The target is tRNA pseudouridine synthase A from Dinoroseobacter shibae, an enzyme that converts uridine to pseudouridine in tRNA. The site is made mostly of loops, with aromatic side chains set among several arginines.

Target sequence: MPRFALKIEYDGAPFAGWQRQREQPSVQGAVEAALRGLQPDHAGIAAAGRTDAGVHALGQVAHVDLARDWDPFRLSEALNAHLRPAPVAVLAAARVGEDFHARFSALERSYLFRLLVRRAPATHDAGLVWRVMNPLDVEAMREGAKYLIGKHDFTTFRSTMCQAASPVKTLDEITIEESPRDAGTEFRFHLRARSFLHNQVRSIVGTLERVGAGAWDPADVKTALEARDRAACGPVCAPQGLYLRAVRYPEDPFKPA

The starting design is a 94-residue helical minibinder: QEYLNFKELIRMLQQLEKELKELFQEFKGSPNFAKKLKDFLKDFKEKYYPKLDEDAKEDLFDWIAEFLFDIIKYHKDNFGDFGFDFDFFLEIFQ

Predicted complex (target, then binder):
């Protein structure tokens, strides 16, 4: 049966996450409803990673098996027609082999976190950034972030509901970009790893905000990491700043042949 | 013991996904579902776990845990709680 990879962008705000829910809207539910408009008996989609309620994506990847061997561009356009007006879009579709799996073939996930510093509330991008009122020291945050790079026991930074086999993960990148705006400053956190623990990114950003605000010294990040205790973490920050940016594969399924 | 290469690993994981879905379809709502699921996971682990490197073991565990939470929720919503012992799952794969 023909298999297709789908690259999916979404605003997570109106959804109770990626994962289908019985009574609440989900991104998976919206995409599968659009797929039923093309093939009512489709077997469902599988995603590279789940996103929590309110979390966005710039480049989620899923796969689906369909009976028809679609032209991939036509498939993406047909899905988008059925998706409107939901804030979910198929950016690309690709015909892939039977041994492609959106989750299991993935080598790496990258996240973007958008943190807006200004005293006035967010407006045009409310729900798309985490806004904080007080100035943040970016050099202090960068210093604190350096302790998190590499292979560590991330017990401190995972949800108490996290079901991962091991809290030991390798964080390959965490960098902080400072981006001035007409009103305020946006800090963009870029994180890259093979996989992440539940709430790990939001826990790290919440902790680094404490560092940037001067409530924590940068070295307190190392102390918190080494405690291996969720109680030692800063607060989990709000989800609306977080974006699943990209998923990397051995061969990019969306690149032209 | 040689570990599965990337292609063999993906094929094994896709087969696992298929067999778990088939097991769910056959036994959902049955009083035997929890036992059938436990027996399947134990047999699968004994066969394949020695062939996996540490990264593959983590990927397998994380995927199975997510699948099990989905199944538990679906089953509870439609058939009632089936009494799956998550400690048994952890013991099998940890």
């Amino acid at each position: 049966m023909p298999r297709f990879a789908l690259k999916i962008e979404y605003d997570g705000a109106p959804f109770a996450g990626w994962q289908r829910q019985r009574e609440q809207p989900s991104v998976q539910g919206a995409v599968e409803a659009a797929l039923r408009g093309l093939q009512p008996d489709h077997a469902g989609i599988a995603a590279a990673g789940r996103t929590d309620a309110g979390v966005h994506a710039l480049g989620q990847v899923a796969h689906v098996d369909l009976a028809r061997d679609w032209d991939p561009f036509r498939l993406s356009e047909a899905l988008n027609a059925h998706l409107r007006p939901a804030p979910v879009a198929v950016l690309a579709a690709a015909r892939v082999g039977e041994d492609f799996h959106a989750r299991f073939s993935a080598l790496e996930r990258s996240y973007l976190f958008r943190l807006l510093v200004r005293r006035a509330p967010a407006t045009h991008d409310a729900g798309l950034v985490w806004r904080v009122m007080n100035p943040l020291d970016v050099e202090a945050m960068r210093e604190g972030a350096k302790y998190l790079i590499g292979k560590h026991d991330f017990t401190t930074f995972r949800s108490t509901m996290c079901q991962a086999a091991s809290p030991v993960k390798t964080l390959d990148e965490i960098t902080i970009e400072e981006s001035p705006r007409d009103a305020g400053t946006e800090f963009r956190f870029h994180l890259r790893a093979r996989s992440f623990l539940h709430n790990q990114v939001r826990s790290i950003v919440g902790t680094l905000e404490r560092v940037g605000a001067g409530a924590w010294d940068p070295a307190d990040v190392k102390t918190a990491l080494e405690a291996r205790d969720r109680a030692a973490c800063g607060p989990v920050c709000a989800p609306q700043g977080l974006y699943l940016r990209a998923v990397r594969y051995p061969e990019d399924p969306f690149k032209p042949a | 013991q040689e570990y599965l290469n990337f292609k063999e690993l993906i094929r094994m994981l896709q087969q696992l996904e298929k067999e778990l879905k088939e097991l769910f379809q056959e036994f959902k709502g049955s009083p035997n579902f929890a036992k059938k699921l436990k027996d399947f996971l134990k047999d699968f682990k004994e066969k394949y776990y020695p062939k996996l490197d540490e990264d593959a073991k983590e990927d397998l565990f994380d995927w199975i845990a997510e699948f099990l939470f989905d199944i538990i929720k679906y089953h509870k919503d439609n058939f009632g709680d089936f009494g799956f012992d998550f400690d048994f799952f952890l013991e099998i794969f940890q």

Binder helix 1 lies against target H101, F104 and S105, while the acidic helix 3 runs past target R194, K169, R103, R50 and R22. Every structure and binding effect described here is computed, not measured.

## Trial 1: position 17

E17→Q, in helix 1, is predicted to impair binding. The glutamate hydrogen-bonds to target H101, whereas the variant cannot be placed reliably on the target. Glutamine has nearly the same shape, so the negative charge may be what matters.

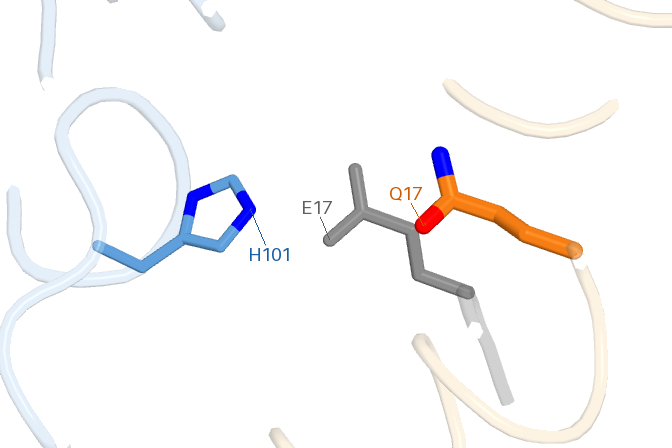
E17→Q beside target H101, with the old side chain gray, the new one orange and target residues blue. Here and below, any dashes link polar atoms that lie close in one sampled model; some don't hold up in repeat predictions, and the text doesn't count them.

## Trial 2: position 7

With K7→R, in helix 1, predicted affinity is essentially unchanged. The lysine only grazes target D99, and arginine forms a salt bridge with it, apparently worth little. The starting design remains the running best.

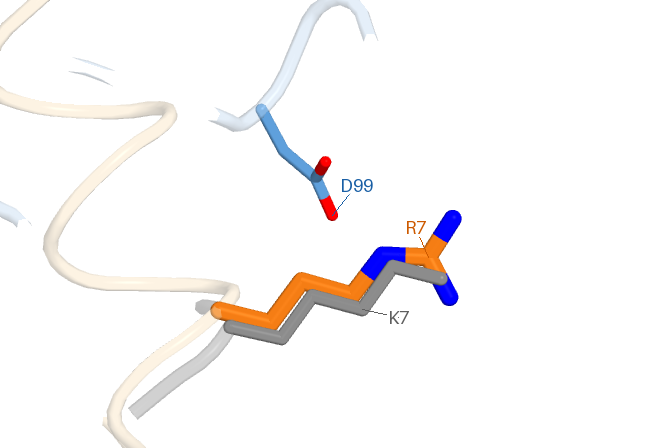
K7→R beside target D99.

## Trial 3: position 13

For L13→E, the predicted effect is strongly negative. The helix 1 leucine rests against target F104, and the variant has no dependable bound structure. Burying a carboxylate against a phenyl ring probably costs hydration with nothing in return.

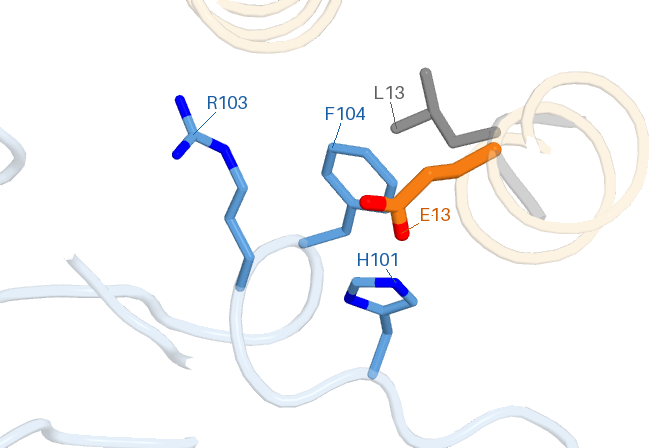
L13→E, laid onto the earlier design's pose, with target H101, R103 and F104.

## Trial 4: position 17

Predicted affinity falls with E17→Y. The hydrogen bond to target H101 again gives way to an uncertain placement. Tyrosine and glutamine can both hydrogen-bond, but both are neutral, which points toward a need for the carboxylate.

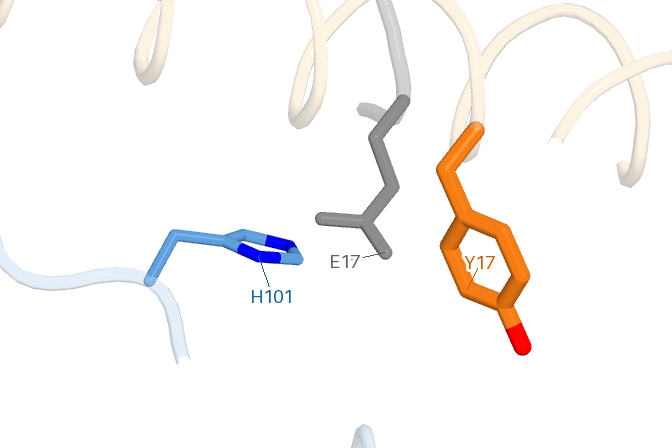
E17→Y beside target H101.

## Trial 5: position 63

W63→Y, in helix 3, is predicted to improve binding greatly, and becomes the running best. Tyrosine lies against target R103 and F104, just as tryptophan does. Elsewhere, binder E17 gains contact with target F104 and binder A65 with target A164, while binder I10 and D62 give up some contacts. The smaller ring may let the helices settle better, though the contacts alone do not explain so large a gain.

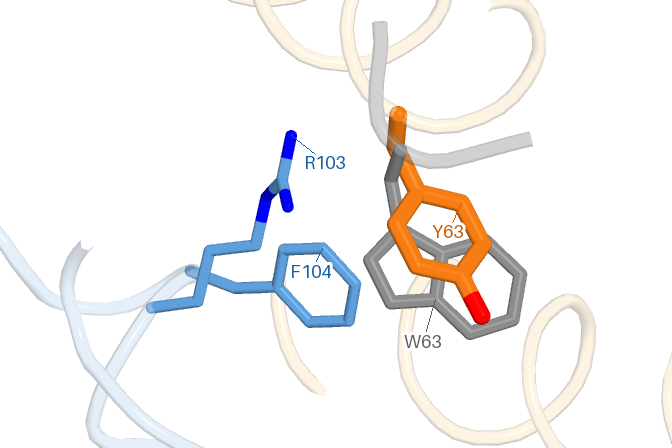
W63→Y with target R103 and F104.

## Trial 6: positions 10, 55 and 73

Together, I10→V, D55→N and K73→R have a positive predicted effect, and all are carried forward. Their own contacts hardly change: position 10 in helix 1 stays against target F104, while in helix 3, position 55 stays against target R194 and position 73 only brushes target Q21. New packing appears elsewhere, including binder F6 against target L107. No single substitution can take the credit.

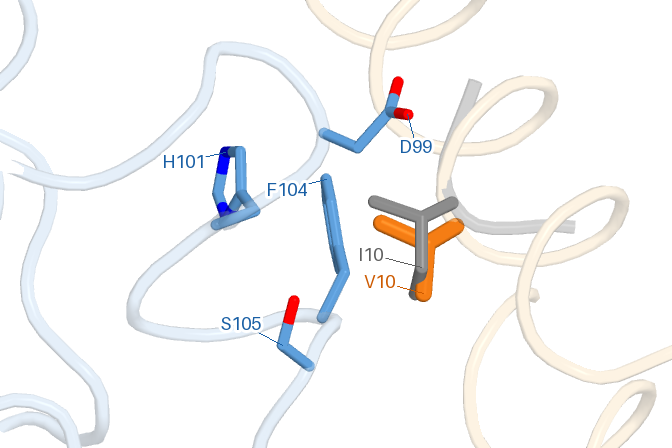
I10→V with target D99, H101, F104 and S105.

## Trial 7: position 10

V10→Q lowers predicted affinity. Glutamine hydrogen-bonds to target S105 and the backbone of target D99, but abandons valine's contact with target F104; binder E58 also loses its salt bridge to target K169. The new hydrogen bonds seem a poor trade for nonpolar packing.

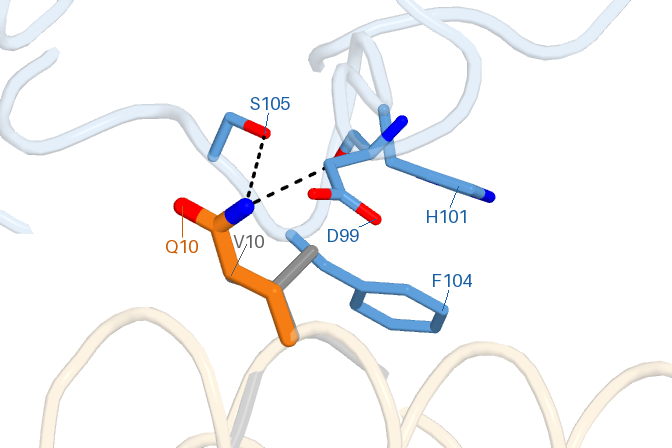
V10→Q among target D99, H101, F104 and S105.

## Trial 8: position 59

D59→Y, in helix 3, is predicted to impair binding severely. The aspartate forms a salt bridge with target R194, and with tyrosine no convincing complex emerges. Lost charge, added bulk or both could be responsible.

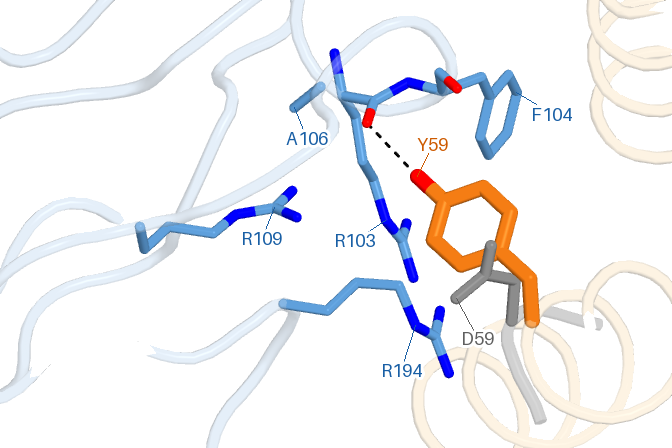
D59→Y near target R103, F104, R109 and R194.

## Trial 9: position 77

The predicted effect of D77→E, in helix 3, is neutral, and the aspartate stays. Side-chain packing against target R22 gives way to a hydrogen bond from the binder's main chain. The charge is conserved, and the extra length appears unimportant.

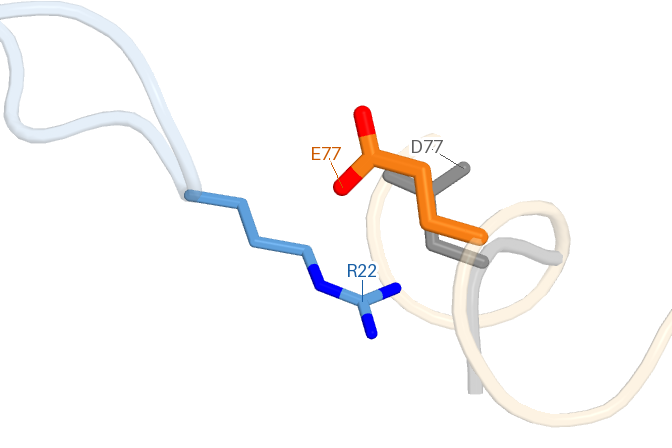
D77→E beside target R22.

## Trial 10: position 10

Predicted affinity falls sharply with V10→R. Where valine sits against target F104, arginine leaves the binder without a trustworthy pose. As with glutamine, a long polar side chain seems ill suited to this spot, even with target D99 nearby.

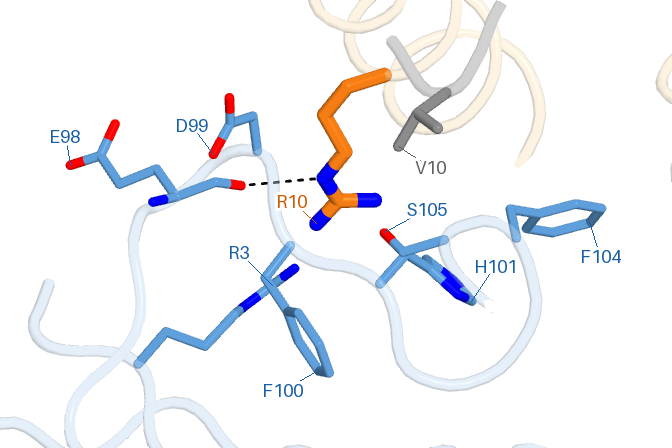
V10→R near target R3, D99, H101 and F104.

## Trial 11: positions 10, 59, 63 and 65

Combining V10→R, D59→G, Y63→L and A65→Y has a strongly negative predicted effect. The original side chains engage target F104, R194, R103 and A164, and the variant cannot be positioned with confidence. V10→R is very damaging alone, so this says little about the other substitutions.

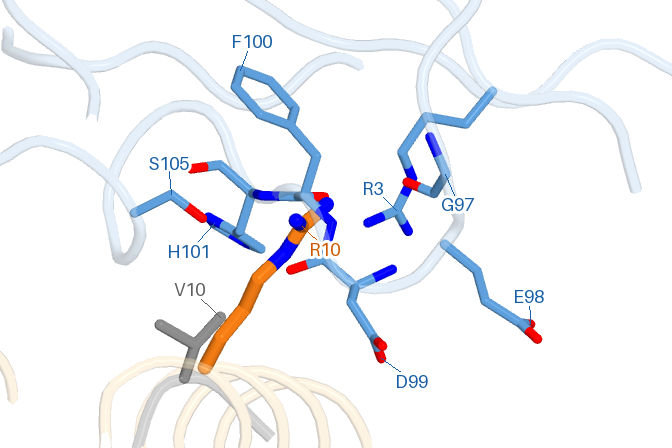
V10→R, laid onto the earlier design's pose, near target R3, D99, H101 and S105.

## Trial 12: position 58

E58→S, in helix 3, is predicted to improve binding, and joins the running best. Glutamate forms salt bridges with target K169 and R194; serine simply hydrogen-bonds to K169. Binder D59 and D62 already pair with those charges, so a further carboxylate may only crowd them. Binder F69 also shifts from target A164 to M161.

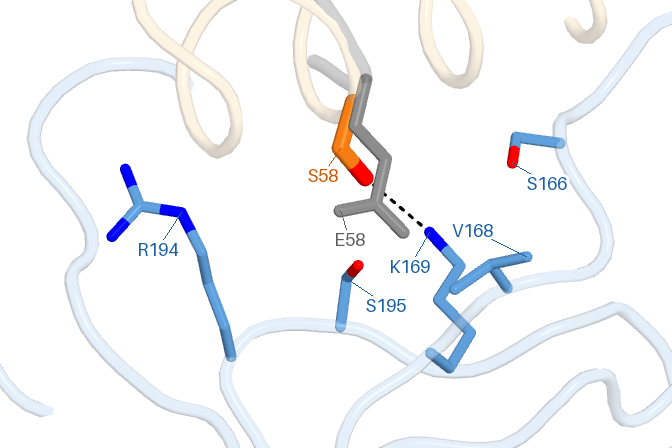
E58→S near target S166, K169, R194 and S195.

## Trial 13: positions 14, 66, 69 and 88

Predicted affinity rises with Q14→M, E66→D, F69→E and F88→N, and the set is carried forward. In helix 1, methionine keeps glutamine's packing against target H101 but drops its hydrogen bonds to target R3 and the E98 backbone. In helix 3, D66 preserves the salt bridges to target R50 and R103, while position 69 lets go of target M161 and C162. Position 88, in helix 4, has no lasting target contact either way.

Binder E17 now also lies against target H101, and binder K7 loses its salt bridge to target D99. Snugger packing around the histidine might help, but no substitution is isolated.

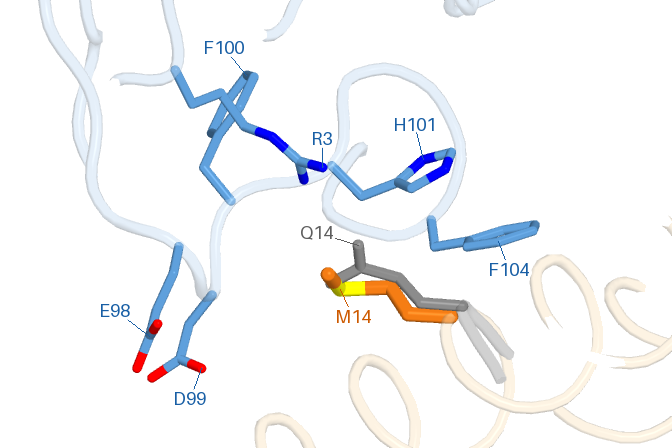
Q14→M near target R3, E98, H101 and F104.

## Trial 14: position 77

On this running best, D77→E leaves predicted affinity about level and is not kept. Either acid lies against target R22 and hydrogen-bonds to it through the main chain, an interaction that should care little about side-chain length.

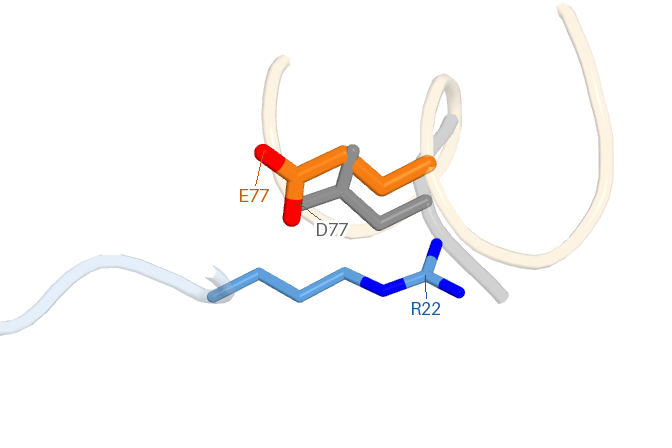
D77→E next to target R22.

## Trial 15: positions 17, 70, 73 and 89

E17→D, D70→I, R73→M and F89→V are jointly predicted to impair binding. The shorter D17 still touches target F104 but no longer reaches H101. In helix 3, I70 rests against target Q19 but forfeits the hydrogen bond to it and the salt bridge to target R50, which binder E69 picks up. Positions 73 and 89 make no persistent target contact. The lost polar contacts are the likely cause, though their shares cannot be separated.

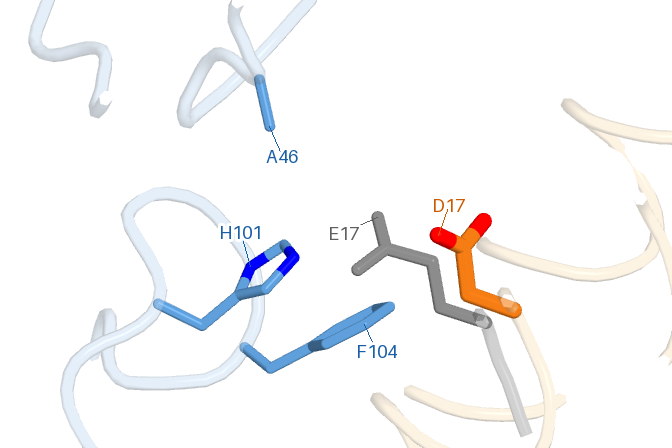
E17→D near target A46, H101 and F104.

## Trial 16: positions 55, 77, 87 and 91

With N55→D, D77→E, D87→V and E91→A, the predicted effect is negligible, and the running best stands. Positions 55 and 77 keep their contacts with target R194 and R22. In helix 4, V87 just skims target A164, and position 91 stays uninvolved. These positions look tolerant, unless their effects cancel.

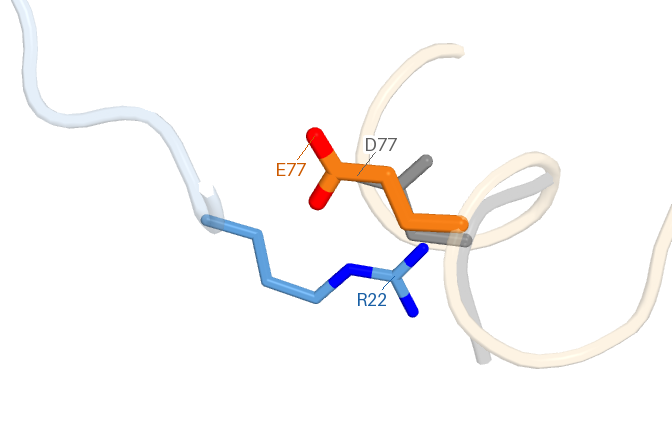
D77→E alongside target R22.

## Trial 17: position 66

D66→Y brings a steep fall in predicted affinity. Tyrosine lies against target R50 and R103, with a main-chain hydrogen bond to R50, but cannot replace aspartate's salt bridges. Binder S58 also loses its hydrogen bond to target K169, and binder D62 and Y63 lose contacts with R103. The arginine pair seems to need an acid, and the ring may displace its neighbours.

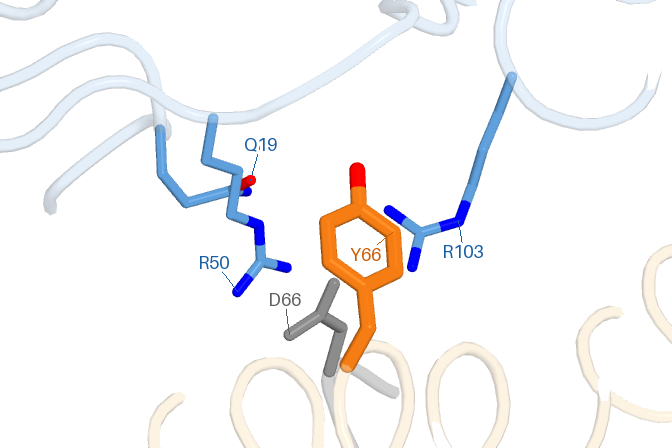
D66→Y with target Q19, R50 and R103.

## The final design

The best design overall comes from trial 13: QEYLNFKELVRMLMQLEKELKELFQEFKGSPNFAKKLKDFLKDFKEKYYPKLDENAKSDLFDYIADFLEDIIRYHKDNFGDFGFDFDNFLEIFQ

It carries I10→V, Q14→M, D55→N, E58→S, W63→Y, E66→D, F69→E, K73→R and F88→N. Its interface is modelled with confidence, and it is predicted to bind far better than the starting design.

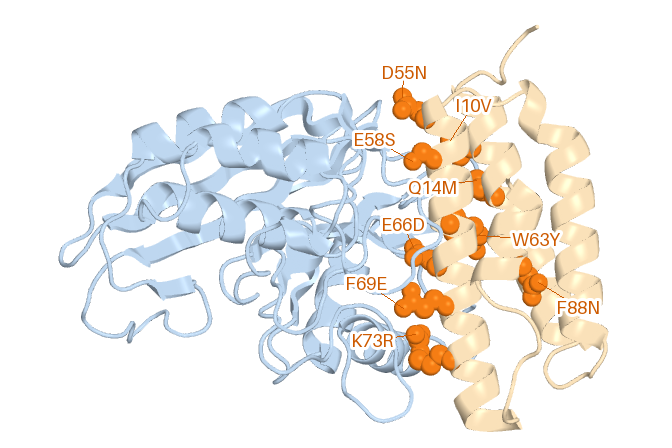
The final complex, with the target pale blue, the binder pale orange and side chains that differ from the start as orange spheres.

## What this target wants

Around target F104, the predictions favor compact nonpolar side chains at binder positions 10 and 13, and tyrosine over tryptophan at 63. Target H101 is best served by glutamate at binder 17, with methionine accommodated at 14.

Along the basic stretch, they favor well-placed acids: binder D59 for target R194, and an acid at 66 for target R50 and R103. Binder D70 probably helps too, and D62 pairs with target K169 but was never varied. At binder 58, serine is preferred to another acid, while 77 accepts aspartate or glutamate.

The predictions argue against long polar or charged side chains at binder 10 and 13, neutral replacements at 17, and tyrosine at 59 or 66. Extra polar contacts, as at binder 7 and 10, do not by themselves raise predicted affinity.